# Designing a nanobody against nucleoside diphosphate kinase

The target is nucleoside diphosphate kinase from Hyphomicrobiales.

Target sequence: MSTERTFAMIKPDATRRHLVGQILEMAGAAGLHVRAMKRLRLDDQDASLMYAEHEGKPWLPEQIAYMTSGAVVAIVFEGQDAITRWRSLMGPTDHTKAPAGTIRNKFAISYRENSVHGSDSPEAAKREIPLFFASSEIA

Starting nanobody, numbered sequentially: QVQLQESGGGLVQPGGSLRLSCAASGFARGILIWRWYRQAPGEEREFVAFIRQSSGSTNYADSVKGRFTISRDNGKNTLYLQMNSLKPEDTAVYFCVAYRTVNLRSWGQGTQVTVSS

The predicted pose of the binder on its target:
Amino acid sequence: MSTERTFAMIKPDATRRHLVGQILEMAGAAGLHVRAMKRLRLDDQDASLMYAEHEGKPWLPEQIAYMTSGAVVAIVFEGQDAITRWRSLMGPTDHTKAPAGTIRNKFAISYRENSVHGSDSPEAAKREIPLFFASSEIA
Amino acid sequence: QVQLQESGGGLVQPGGSLRLSCAASGFARGILIWRWYRQAPGEEREFVAFIRQSSGSTNYADSVKGRFTISRDNGKNTLYLQMNSLKPEDTAVYFCVAYRTVNLRSWGQGTQVTVSS
Repeated sequence: MSTERTFAMIKPDATRRHLVGQILEMAGAAGLHVRAMKRLRLDDQDASLMYAEHEGKPWLPEQIAYMTSGAVVAIVFEGQDAITRWRSLMGPTDHTKAPAGTIRNKFAISYRENSVHGSDSPEAAKREIPLFFASSEIA
Repeated sequence: QVQLQESGGGLVQPGGSLRLSCAASGFARGILIWRWYRQAPGEEREFVAFIRQSSGSTNYADSVKGRFTISRDNGKNTLYLQMNSLKPEDTAVYFCVAYRTVNLRSWGQGTQVTVSS
């Protein structure tokens, strides 16, 4: 049993529809505790930092356009098995296959406009958290 | 604040080489990502190359792949760009950029590279 941190993001489709409170409530019910949170608008350079390893992929320009289309909320969650727990709560990228009770079943609009992001591994969390938060910003 | 100073630009013939450097000073701890950009007169700023400080993973614009190599000195807060097989279309002011987080980036003042006969 170990407590763990993960990076999460509420994406522009969800912020635009004012879903931040509902998504945070679902996370809390799942035992995920907010340790850091900020609302921000990404420009193209900032959004591209999230996808630096995917440079050259044909889908990347549209993904950057989406991620810069509105505000995002960056979050550090902490809890037992937080990476797996948050990703289970998110549901799969294809929201038509997302189980009932998941964020994407409830709120996702499309494969791209799928409301939330989460680190897919401890390595990804170690990479993503410091992109958005200084250590002093994580309580 | 991170302060960045580029050096190593100059005039070179086609097919030649230059090595650009970018030294970080001030509060340079915690740089996560470095980039090189370039800007030719009357053009928009163009991505050239990227390196992640921790892993050393890199990416390049298609126009420079195989000719340019980005690198960094883990201990000295210095970024490099080795530019080989230079062409007239590589003529530009080259800028380094350092990121500590999103929304917290620093730009250098730029160094001129001119490739002409």

Every structure and binding outcome here is a computer prediction, not a measurement.

## F50W + R52K

The binder's F50 rests on target A52, while its R52 forms a salt bridge with target E53 and lies against the like-charged R127. What do a larger ring and a shorter cation do?

They are predicted to weaken binding. No reliable pose emerges to show which substitution is responsible.

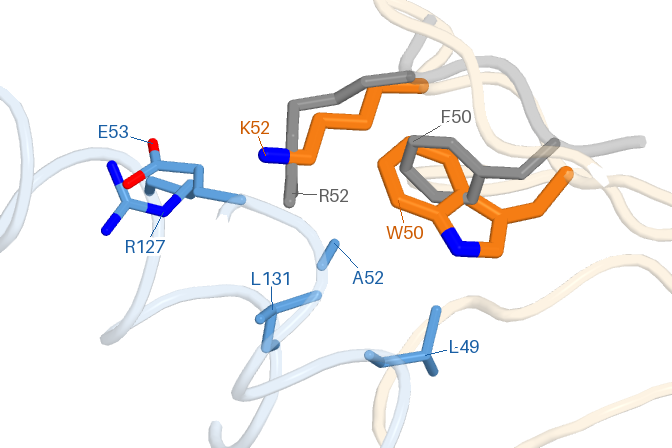
F50W and R52K near target A52, E53 and R127, with old side chains gray, new ones orange and target residues blue. Only one of the repeated predictions is pictured each time, with dashes for its possible hydrogen bonds; the text follows the consensus of the predictions, so the two can differ.

## Q53V + R100K

The binder's Q53 has no lasting target contact, and its R100 only grazes target P130. Do substitutions here matter?

The pair is predicted to be beneficial and enters the baseline. V53 still lacks a steady partner and K100 still grazes P130, so the contacts do not explain the gain.

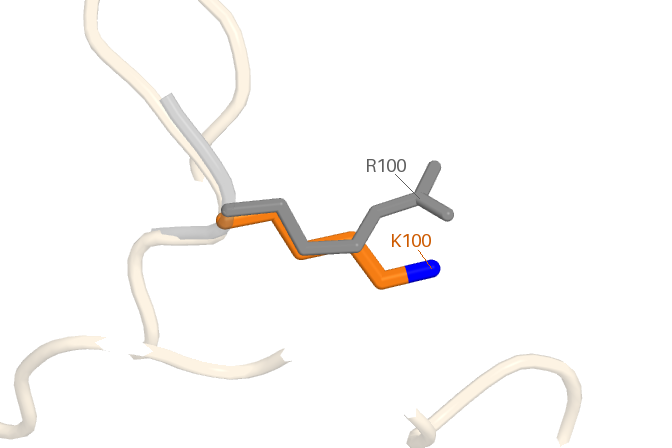
R100K, with no target residue near enough to draw.

## F50I + V102I

The binder's F50 now touches target A52 and E53. Its V102 sits against target D46 and F132, with a backbone hydrogen bond to L131. How does isoleucine fare at both positions?

Binding is predicted to weaken greatly, and the binder cannot be placed with confidence. Losing the flat ring or crowding position 102 could be the cause.

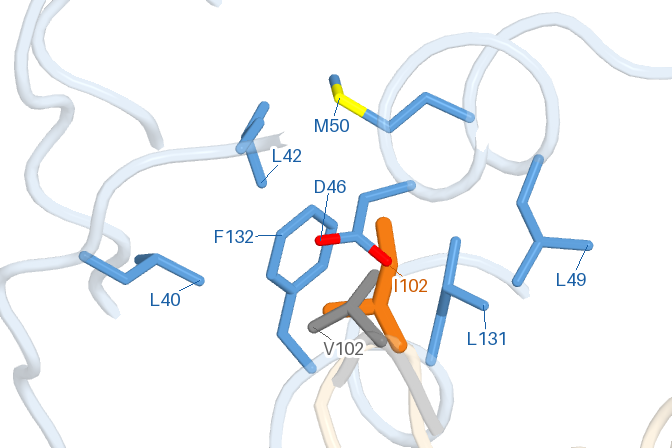
V102I among target D46, L131 and F132.

## R52Q + Y99H

The binder's R52 pairs with target E53, and its Y99 hydrogen-bonds to target Q45 while leaning on L49. Can other polar side chains stand in?

This design is predicted to be strongly deleterious, with no dependable pose. Glutamine cannot form a salt bridge, and histidine may not reach Q45.

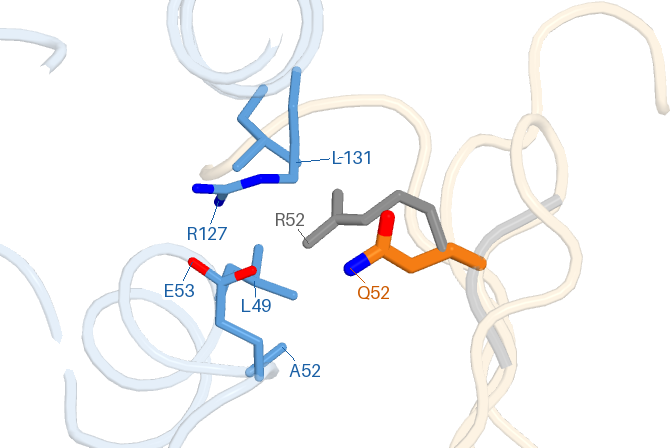
R52Q beside target E53 and R127.

## Y99F + N103I

The binder's Y99 hydrogen-bonds to target Q45, and the backbone of its N103 to target D46. What if both side chains become nonpolar?

Predicted binding falls sharply, and the pose is uncertain. Removing tyrosine's hydroxyl may cost a bond, or the branched isoleucine may distort the loop.

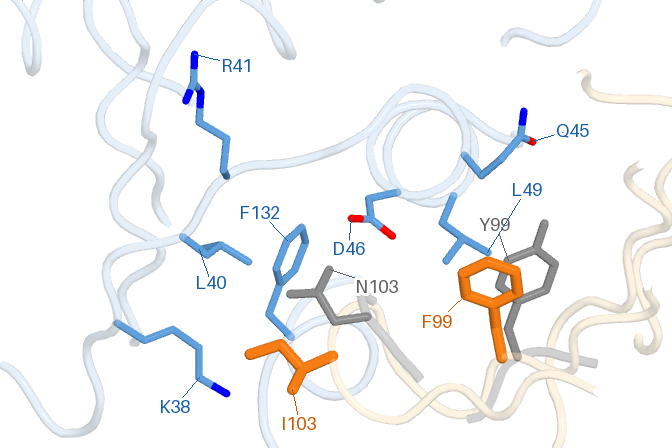
Y99F and N103I near target Q45, D46 and L49.

## L32I + R105G

The binder's L32 lies on target P130 and L131. Its R105 forms salt bridges with target D43 and D46 and hydrogen-bonds to Q45. What follows from reshaping one side chain and deleting the other?

Much weaker binding is predicted, without a credible pose. Leaving the aspartates unpaired is a plausible reason, though L32I may contribute.

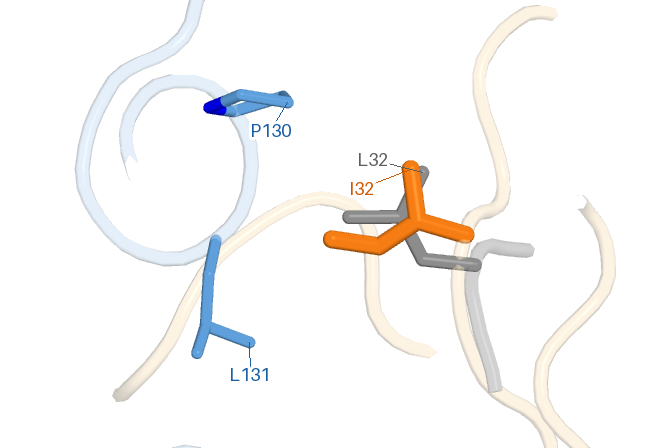
L32I beside target P130 and L131.

## L32V + F50Y

The binder's L32 touches target P130 and L131, and its F50 meets target A52 and E53. What if the first shrinks and the second gains a hydroxyl?

The pair is predicted to be highly deleterious, and no clear pose results. Valine may fall short of its partners, or the hydroxyl may not fit.

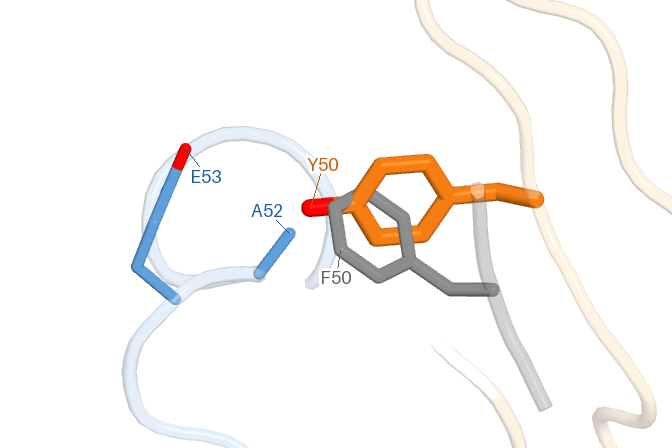
F50Y beside target A52 and E53.

## S57L + N59L

The binder's S57 brushes target E53, and its N59 hydrogen-bonds to the target backbone at A52, E53 and E55. How do leucines suit this stretch?

They are predicted to weaken binding severely. The pose is unreliable, but leucine's side chain cannot hydrogen-bond, which probably leaves that backbone unsatisfied.

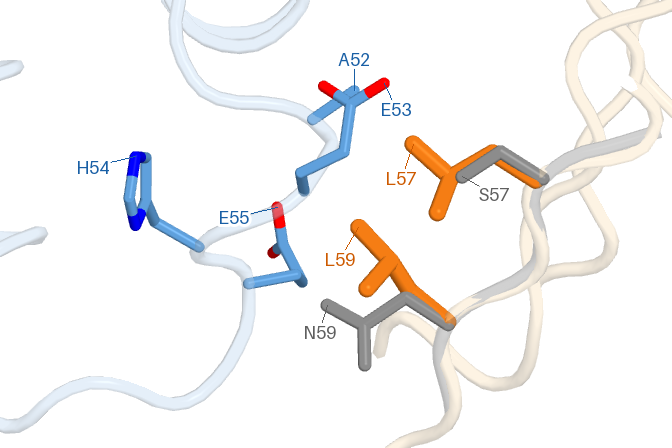
S57L and N59L laid onto the baseline's pose, near target A52, E53 and E55.

## R52V + Y99F

The binder's R52 bridges to target E53, and its Y99 bonds to target Q45. Can hydrophobic contact replace these polar links?

A large loss of binding is predicted, with no trustworthy pose. Either missing link could account for it.

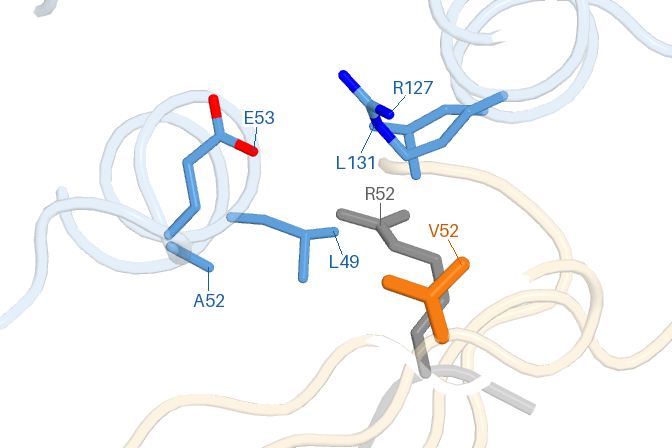
R52V near target E53 and R127.

## R35I + F50L

The binder's R35 hydrogen-bonds to the side chain and backbone of target S48, while its F50 covers target A52 and E53. What do smaller aliphatic residues bring?

They are predicted to be very deleterious, leaving the placement unresolved. Isoleucine cannot keep arginine's bonds, and leucine may cover the surface less well than a ring.

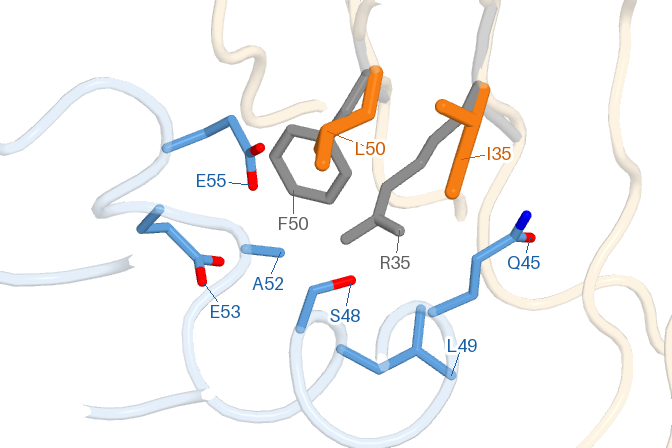
R35I and F50L laid onto the baseline's pose, near target S48, A52 and E53.

## N59D + Y99D

The binder's N59 bonds to the target backbone around E53, and its Y99 contacts target Q45 and L49. What happens with aspartate at each?

Predicted binding drops steeply, and no pose is convincing. This acidic face may repel the added charges, and the ring that met L49 is gone.

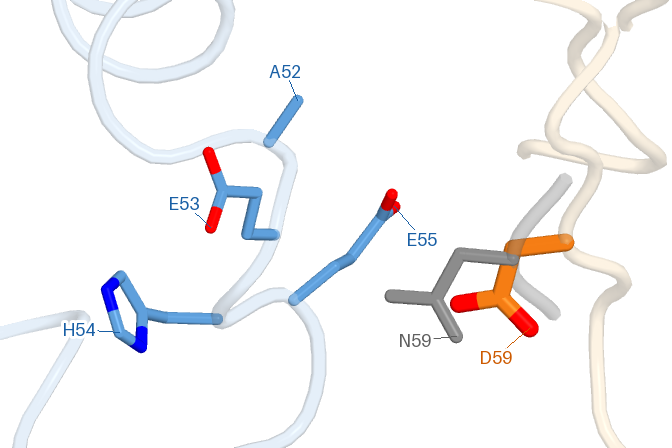
N59D beside target A52, E53 and E55.

## N59L + V102L

The binder's N59 bonds to the target backbone, and its V102 nestles against target D46 and F132. Does leucine serve in these places?

The design is predicted to weaken binding greatly and yields no firm pose. Both designs containing N59L fare badly, suggesting a need for polarity there, although neither isolates it.

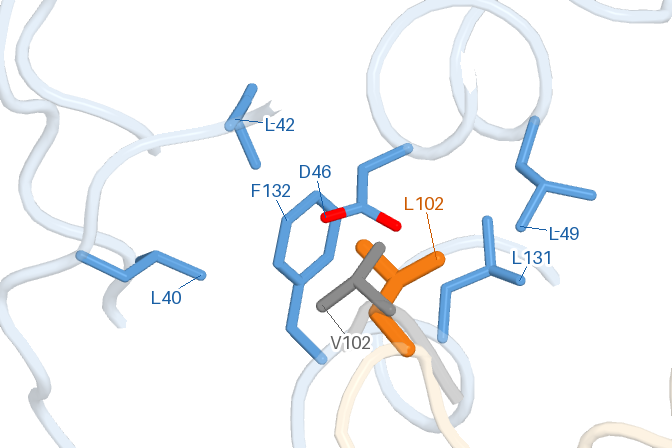
V102L among target D46, L131 and F132.

## N59T + T101G

The binder's N59 bonds to the backbone of target A52, E53 and E55, and its T101 rests on target L131. What comes of threonine at 59 and no side chain at 101?

This pair is predicted to strengthen binding greatly and joins the baseline. T59 keeps the bond to E53's backbone and lies against E55, while G101 skims target D46, L49, P130 and L131. Elsewhere, the binder's V102 gains contact with target L42, and its R105 loses the hydrogen bond to Q45.

Threonine offers a neutral hydrogen-bonding side chain, unlike leucine or aspartate, and glycine may let CDR3 settle closer. Their contributions cannot be separated.

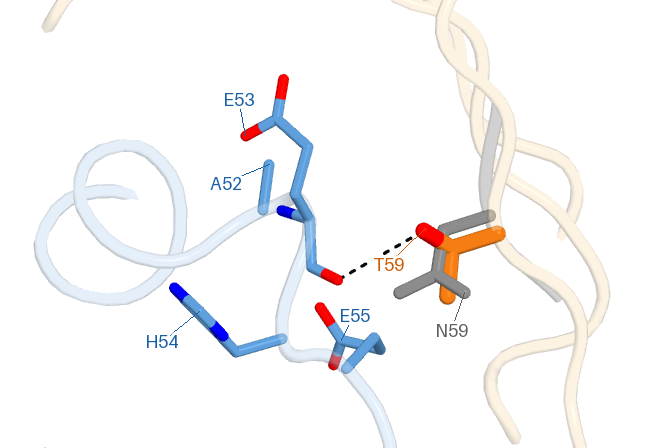
N59T beside target E53 and E55.

## S55D + N103E

The binder's S55 has no steady partner, and its N103 bonds through the backbone to target D46. How are negative charges received here?

They are predicted to be neutral, so the baseline stands. E103 keeps the backbone bond and touches target L40, while the binder's F50 loses contact with target E53. These positions may tolerate acids because neither original side chain holds the interface together.

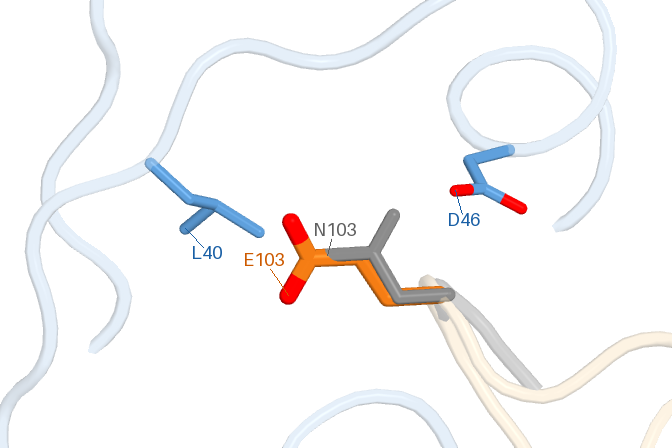
N103E near target L40 and D46.

## R52H + Y99F

The binder's R52 pairs with target E53 beside R127, and its Y99 bonds to target Q45. Are histidine and phenylalanine enough?

The combination is predicted to be strongly deleterious. H52 still touches R127, and F99 meets target Q45 and L49, but the salt bridge and hydrogen bond vanish. The binder's T59 gains a bond to the backbone of target A52, while F50 loses target E53 and V102 loses target L42. Packing alone apparently cannot replace the polar links.

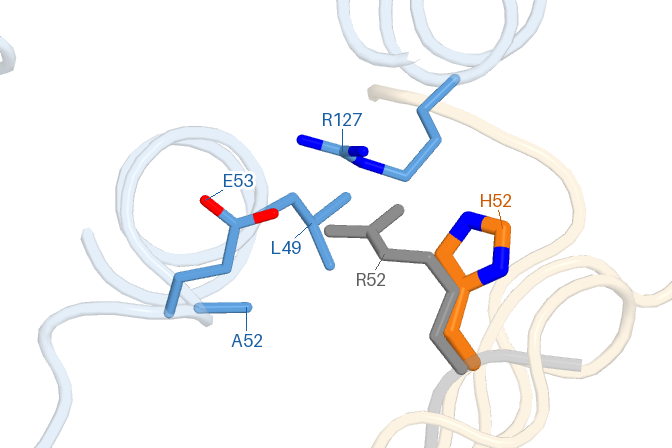
R52H near target E53 and R127.

## What the target wants

The best design carries Q53V + R100K + N59T + T101G. It is predicted to bind far better than the start, with moderate confidence in the modelled interface.

Final sequence: QVQLQESGGGLVQPGGSLRLSCAASGFARGILIWRWYRQAPGEEREFVAFIRVSSGSTTYADSVKGRFTISRDNGKNTLYLQMNSLKPEDTAVYFCVAYKGVNLRSWGQGTQVTVSS

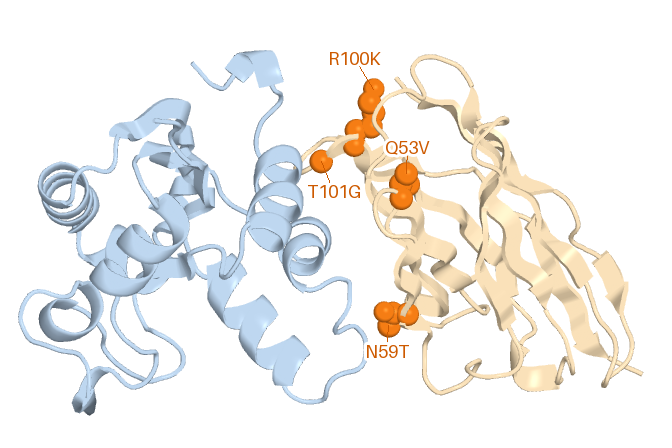
The final complex, with the target pale blue, the binder pale orange and substituted side chains as orange spheres.

The predictions favor arginines facing the target's acids: binder R35 at E55 and S48, R52 at E53, and R105 at D43 and D46. They also favor binder Y99, which bonds to target Q45 and covers L49, and a small, neutral polar residue at 59, paired in the best design with glycine at 101.

For nonpolar contact, they favor keeping binder L32 on target P130 and L131, F50 on A52, and V102 against L42 and F132. The binder's I33, F47 and W107 add contacts but are untested.

They disfavor removing the salt bridges, placing aspartates at 59 and 99, and resizing the packing residues. Because every substitution comes in a pair, each preference at a single position remains an inference.